The starting design was a 117-residue nanobody directed at a DUF1428 domain-containing protein from Alphaproteobacteria.

Target sequence: MSYVNDSVTPVPSDARDAYVASAKQAWALLAEYGALEISENWGDKVPSGQHTDFLRAVDLRDDETIVFSWVRWPDRDTAERCEAAMQNDHRFGALPMPFDGTRMIYGGFTNLFTARADDTPPR

Starting nanobody: QVQLQESGGGLVQAGGSLRLSCKASGIVLGFFDVTWYRQAPGKERELVALIKTNGDTDTVDSVKGRFTISRDNVQNTVYLEMNNLKPEDTAVYYCNAIFFISRTEYWGQGTQVTVSS

This is the structural model for those sequences.
């Protein structure tokens, strides 16, 4: 069963390029450890909610933008081995972090279902 | 294996000073939020001071101005400088480290601080 790490990150709105550059460097390391996919998504229309929302989840400040991210792994064990390695692999420590990591939220998820639209419909 | 080793505790007279150290092996402490907790006999464990991965620090009001938390990434060590110690500061002091991404948590075994009047 595939496994996904999801995160929501409050990133300074003027740090978009620095964030993308850092994420690309992170991808090289994650792929080495067996990650299958990364997706980094810059907030556009992220509404406030009545009871809760993405903004409150990370205590978003006026000069920040929500980034919604995932990394897909072949299985939980591969994801967990990478996580353990990140704690002592200095190459991860060298990554720029142009955001307040303490307000990032993060979790691991077992994939229940994935579907992709057909590529090209018949003519 | 991951190990957090506290040191620098001991017996000190009221008004004195101690410097606690939390040295890590098996992890790079700069990637961790590090917190000093303390637990006096018969009391719940309480937060004393923390240092975040970005260098920001916070201390509980009862020790503000007396205790300072700092980090030395070259030595892979976090310090708690404790000044103007009081008998109510007597406790076992614990180092706690939480990885900034997954929030994986490690604890040291603690070091005793005893402040005599």
């Amino acid at each position: 069963m595939s496994y996904v790490n999801d995160s929501v990150t409050p990133v300074p709105s003027d740090a978009r390029d620095a964030y993308v550059a850092s994420a690309k460097q992170a991808w090289a390391l994650l792929a080495e450890y067996g990650a299958l996919e990364i997706s980094e998504n810059w907030g556009d229309k992220v509404p406030s909610g009545q009871h809760t929302d993405f903004l409150r989840a990370v205590d978003l400040r006026d000069d920040e933008t929500i980034v919604f991210s995932w990394v897909r792994w072949p299985d939980r064990d591969t994801a967990e081995r990478c996580e353990a390695a990140m704690q002592n692999d200095h190459r991860f420590g060298a990554l720029p972090m142009p955001f307040d990591g303490t307000r990032m939220i993060y979790g691991g998820f077992t994939n229940l279902f994935t579907a992709r639209a057909d590529d090209t419909p018949p003519r | 294996q991951v190990q957090l080793q506290e040191s620098g505790g001991g017996l000190v007279q009221a008004g004195g000073s101690l410097r606690l150290s939390c040295k890590a092996s098996g992890i790079v402490l700069g990637f961790f939020d590090v917190t000093w907790y303390r637990q006096a006999p018969g009391k719940e464990r309480e937060l004393v001071a923390l240092i975040k991965t970005n260098g920001d620090t916070d201390t509980v009001d009862s020790v503000k101005g007396r205790f300072t938390i700092s980090r030395d990434n070259v030595q892979n060590t976090v310090y708690l400088e404790m000044n103007n110690l009081k008998p109510e500061d007597t406790a076992v002091y614990y180092c706690n480290a939480i990885f900034f991404i997954s929030r994986t948590e490690y604890w040291g075994q603690g070091t005793q601080v005893t402040v005599s009047s």

Residues are numbered sequentially along each chain, not by an antibody scheme. The nanobody's CDR1 lay along a helical stretch of the target, with V28 making a backbone hydrogen bond to Q87, and its CDR2 reached target T102. CDR3 spread across the target's E83, M86, Q87, M97 and Y106. All structures and effects described here came from computation, and none was measured in an experiment.

The first candidate, F32E, was a poorer predicted binder than the starting design. In CDR1, F32 had rested against target Q87, and with glutamate there the complex could not be modelled with confidence. A flexible, charged side chain was probably a poor substitute for the flat ring.

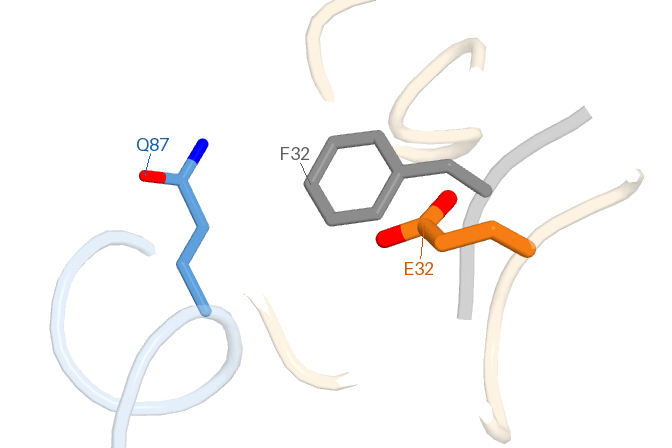
F32E near target Q87, with the old side chain in gray, the new one in orange and target residues in blue. Here and below, any dashes link polar atoms that lie close in one sampled model; only those that persist from model to model count as bonds in the text.

S102L, in CDR3, was predicted to be damaging. The serine had hydrogen-bonded to target E83 and lain against target Y106, whereas the variant found no reliable placement. Leucine is bulkier and has no hydroxyl, and either difference could have mattered.

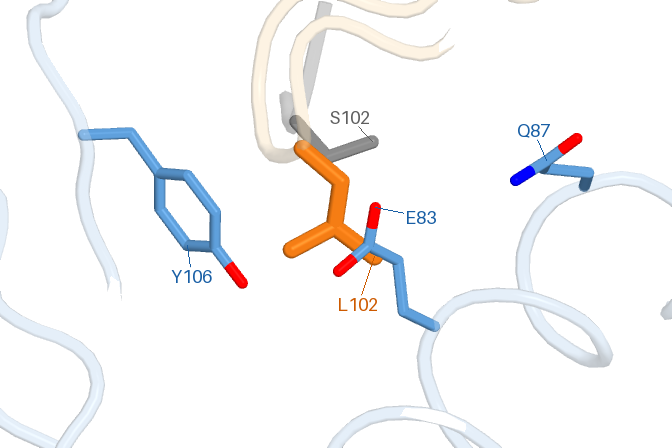
S102L laid onto the earlier design's pose, with target E83, Q87 and Y106.

I27Y gave a poorer predicted binder. This CDR1 isoleucine had only grazed target Q87 and N88, yet tyrosine left the binding mode uncertain. Such light contacts did not explain the result.

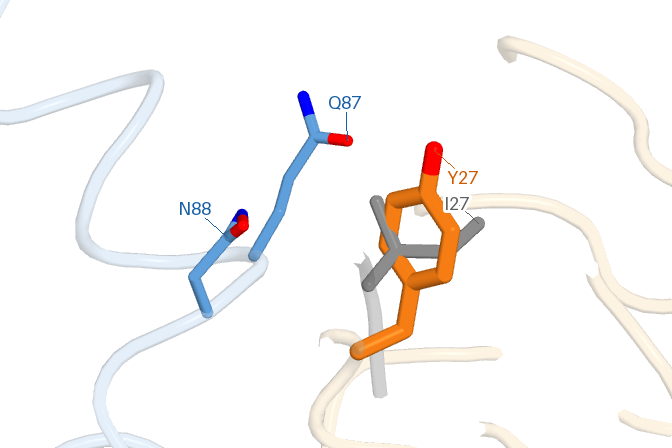
I27Y beside target Q87 and N88.

The change F32N was predicted to be damaging. A small, neutral amide replaced the ring on target Q87, and no dependable pose emerged. Glutamate's charge was therefore unlikely to be the whole problem at this position.

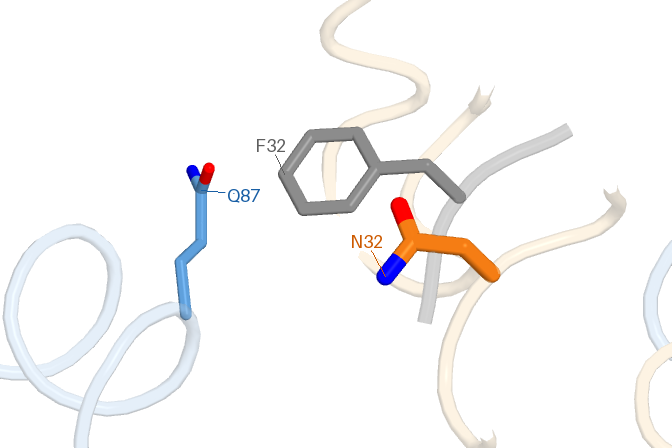
F32N next to target Q87.

F100L, in CDR3, made a far better predicted binder. Phenylalanine had packed against target M97, and leucine kept that contact while also reaching target G101 and M104. The smaller, branched side chain seemed to settle more fully into this largely nonpolar patch.

Elsewhere, binder I27 came to rest on target Q87 and took over from G26 the backbone hydrogen bond to target N88. Binder F31 gained contact with target M86, while S102 eased away from target Y106. This candidate became the current lead.

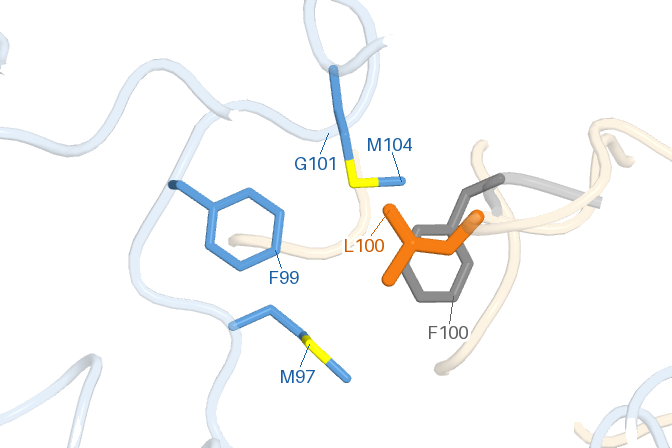
F100L among target M97, F99, G101 and M104.

On that background, F32L was predicted to be highly damaging. Leucine preserved the hydrophobic character of the residue on target Q87, but the pose became unreliable. The position appeared to need the size or flatness of a ring, which can lie against a glutamine side chain.

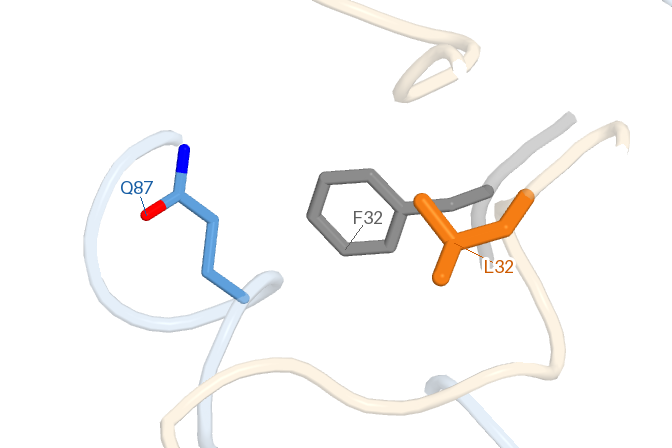
F32L alongside target Q87.

With F31R, the candidate was a much poorer predicted binder. In CDR1, F31 had nestled among target M86, F92, G93 and M97. Arginine stayed on F92 and G93 and hydrogen-bonded to the F92 backbone, but gave up the methionines. Binder I27 also lost its bond to target N88, and binder F99 its packing on target E83. The new hydrogen bond probably could not repay the cost of putting a charge in greasy surroundings.

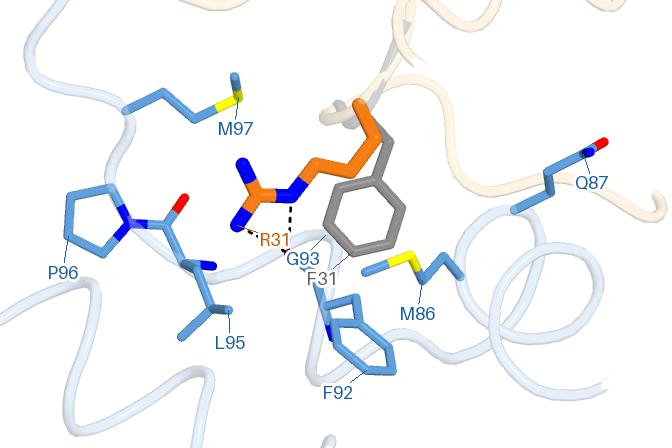
F31R with target M86, F92, G93, M97 and their neighbours.

F99G in the binder's CDR3 was predicted to be severely damaging. The ring had covered target E83, M86 and Q87, and without it no convincing complex was found. Glycine removes that packing surface and may also have loosened the loop.

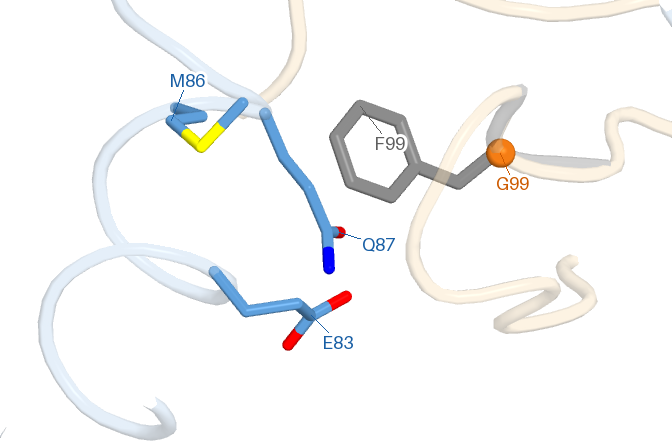
F99G laid onto the earlier design's pose, with target E83, M86 and Q87.

F31M was predicted to be advantageous. Methionine held the ring's contacts with target F92, G93 and M97, although not with M86. The I27 bond to target N88 and the packing of binder F99 on target E83 disappeared just as they had with arginine, so those losses hardly explained arginine's result. The contacts showed no obvious gain, but a flexible, nonpolar chain may have fitted the patch more comfortably. F31M joined F100L in the current lead.

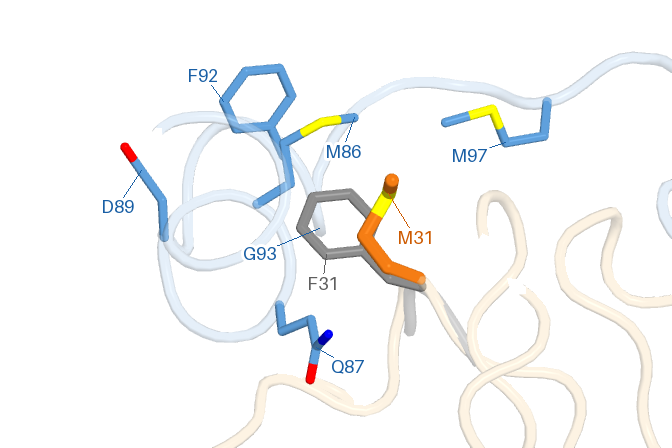
F31M with target M86, F92, G93, M97 and nearby residues.

N54D, in CDR2, produced a far poorer predicted binder. Asparagine had packed on target F99 and hydrogen-bonded to its backbone. Aspartate merely brushed that loop, and binder L100 lost touch with target M104. Aspartate's side chain cannot donate a hydrogen bond, and its charge may have been repelled by target D100.

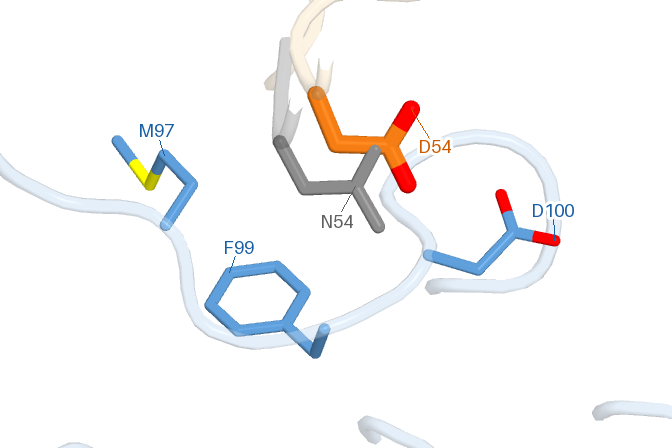
N54D near target M97, F99 and D100.

Tried again on the current lead, F32N was predicted to be strongly damaging. The ring's packing on target Q87 was lost, and asparagine made no lasting contact. Binder V28, M31 and I101 picked up packing on target Q87, M86 and E83, respectively, while binder S102 lost its hydrogen bond to E83. The rearrangement evidently did not make up for the ring.

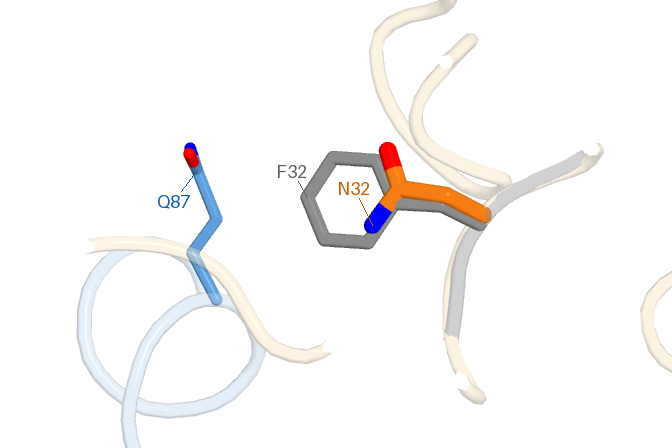
F32N in the F31M/F100L design, with target Q87.

The binder change F99Y yielded a poorer predicted binder. Phenylalanine had lain on target M86 and Q87, whereas tyrosine lay on E83 and Q87. Although binder I27 regained its backbone bond to target N88, the added hydroxyl may have drawn the ring away from a useful nonpolar contact with M86.

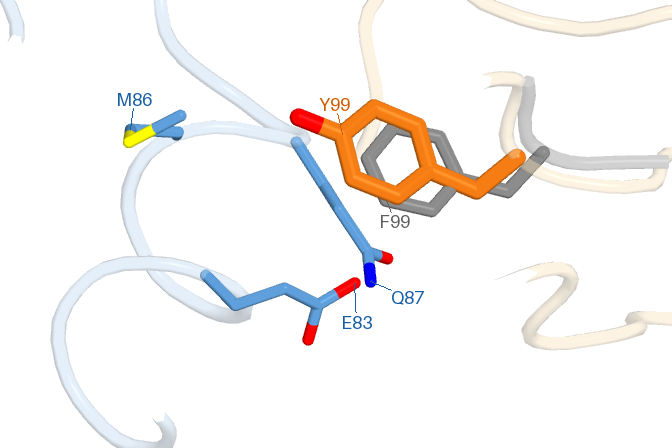
F99Y against target E83, M86 and Q87.

G26S was predicted to be tolerated, leaving things about level. Glycine had skimmed target N88, and serine only skimmed Q87 and N88, as might be expected at the rim of an interface. The current lead kept its glycine.

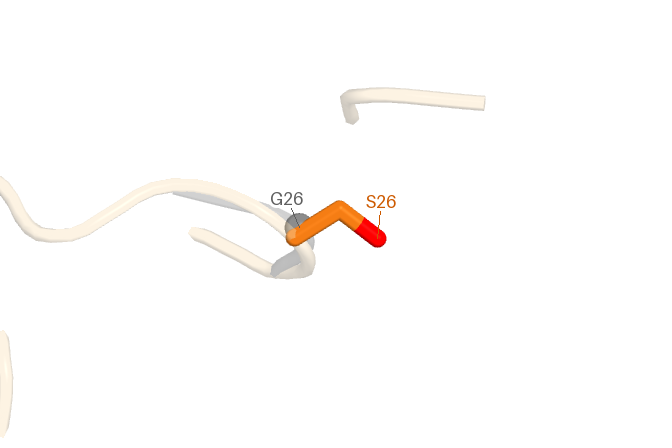
G26S, with no target residue close enough to be drawn.

A much poorer predicted binder came from F99S in CDR3. The packing on target M86 and Q87 gave way to an uncertain pose. Together with glycine and tyrosine, serine suggested that this position needed both bulk and a nonpolar tip.

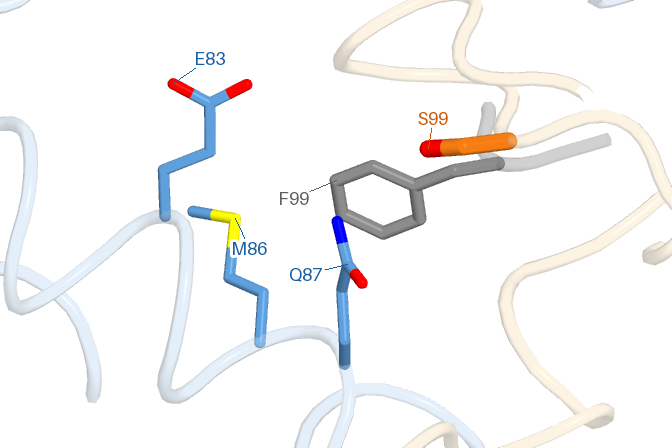
F99S with target E83, M86 and Q87.

K52R, in CDR2, was predicted to be very damaging. Lysine had formed a salt bridge with target D100 while packing against D100 and T102. Arginine kept the salt bridge but lost the packing. Positive charge alone was apparently insufficient, and the broad guanidinium group may not have fitted where the slimmer lysine did.

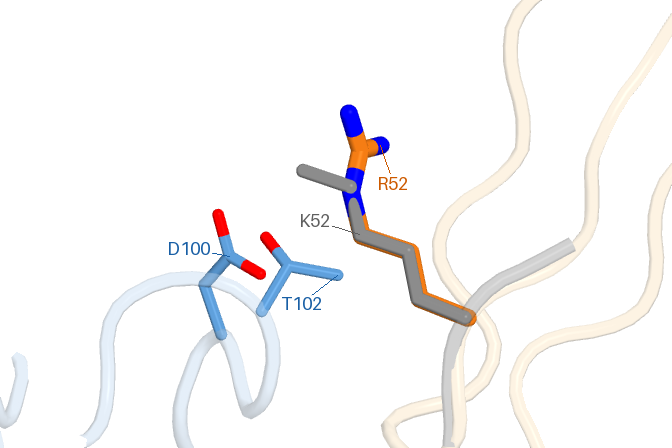
K52R beside target D100 and T102.

The candidate carrying I101L was a better predicted binder. Both side chains at this CDR3 position packed on target M86 and Y106, so the contacts did not account for the gain. Moving the branch point away from the backbone may have eased the fit. The change was carried forward with F31M/F100L as the current lead.

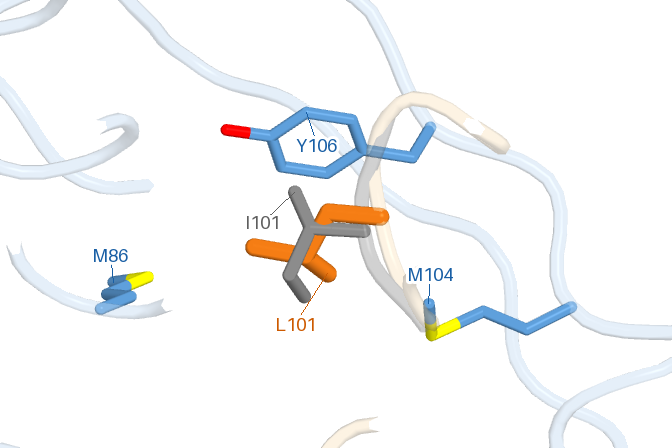
I101L near target M86, M104 and Y106.

F32Q was predicted to be highly damaging. Glutamine made no stable contact where the ring had met target Q87, although binder G26 gained a backbone bond to Q87 and V28 packed against it. In CDR2, K52 lost its packing on target D100 and T102, and N54 its bond to target F99. Binder D33 also came close to the like-charged D100. The ring may thus have helped to orient the whole nanobody.

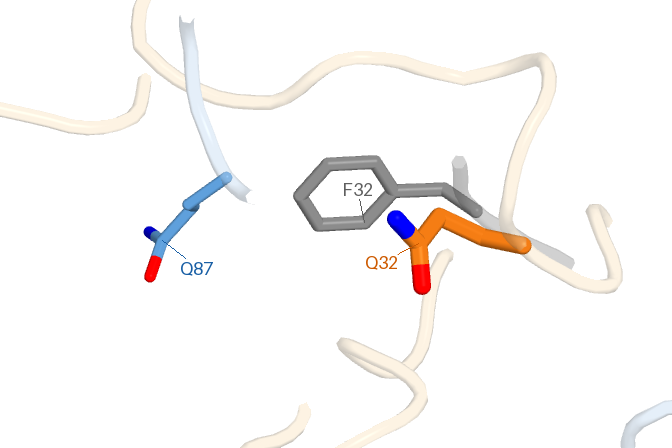
F32Q beside target Q87.

S102Y resulted in a far poorer predicted binder. By this stage the serine only lightly touched target E83, Q87 and Y106, yet tyrosine left no trustworthy pose. Since leucine had also been unfavorable, limited room seemed a likelier explanation than a lost hydrogen bond alone.

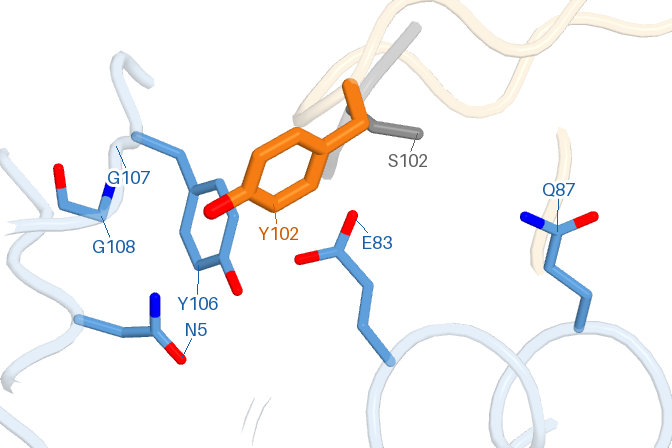
S102Y laid onto the earlier design's pose, with target E83, Q87, Y106 and surrounding residues.

The best design overall was F31M/F100L/I101L, a far better predicted binder than the start, with a confidently modelled interface.

Final nanobody: QVQLQESGGGLVQAGGSLRLSCKASGIVLGMFDVTWYRQAPGKERELVALIKTNGDTDTVDSVKGRFTISRDNVQNTVYLEMNNLKPEDTAVYYCNAIFLLSRTEYWGQGTQVTVSS

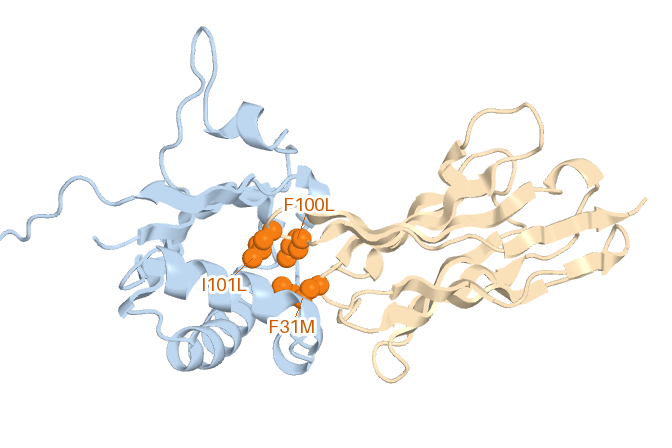
The final complex, with the target in pale blue, the binder in pale orange and the changed side chains as orange spheres.

For this target, the predictions favored phenylalanine at binder positions 32 and 99, lying on the helical surface around Q87. Hydrogen bonds to Q87 from the binder's V28 backbone and Y106 accompanied them, though neither residue was varied. The nonpolar patches favored aliphatic side chains: M31 against target F92 and M97, L100 against target M97, G101 and M104, and L101 against target M86 and Y106. In CDR2, the preference was for lysine at 52, pairing with target D100, and asparagine at 54, bonding to the backbone of target F99.

The predictions argued against removing the ring at 32 or 99, adding a hydroxyl at 99, placing arginine at 31 or 52, putting aspartate at 54, and adding bulk at 27 or 102. Shape appeared to matter as much as chemical class, since replacing phenylalanine with leucine was predicted to help greatly at 100 and to harm greatly at 32.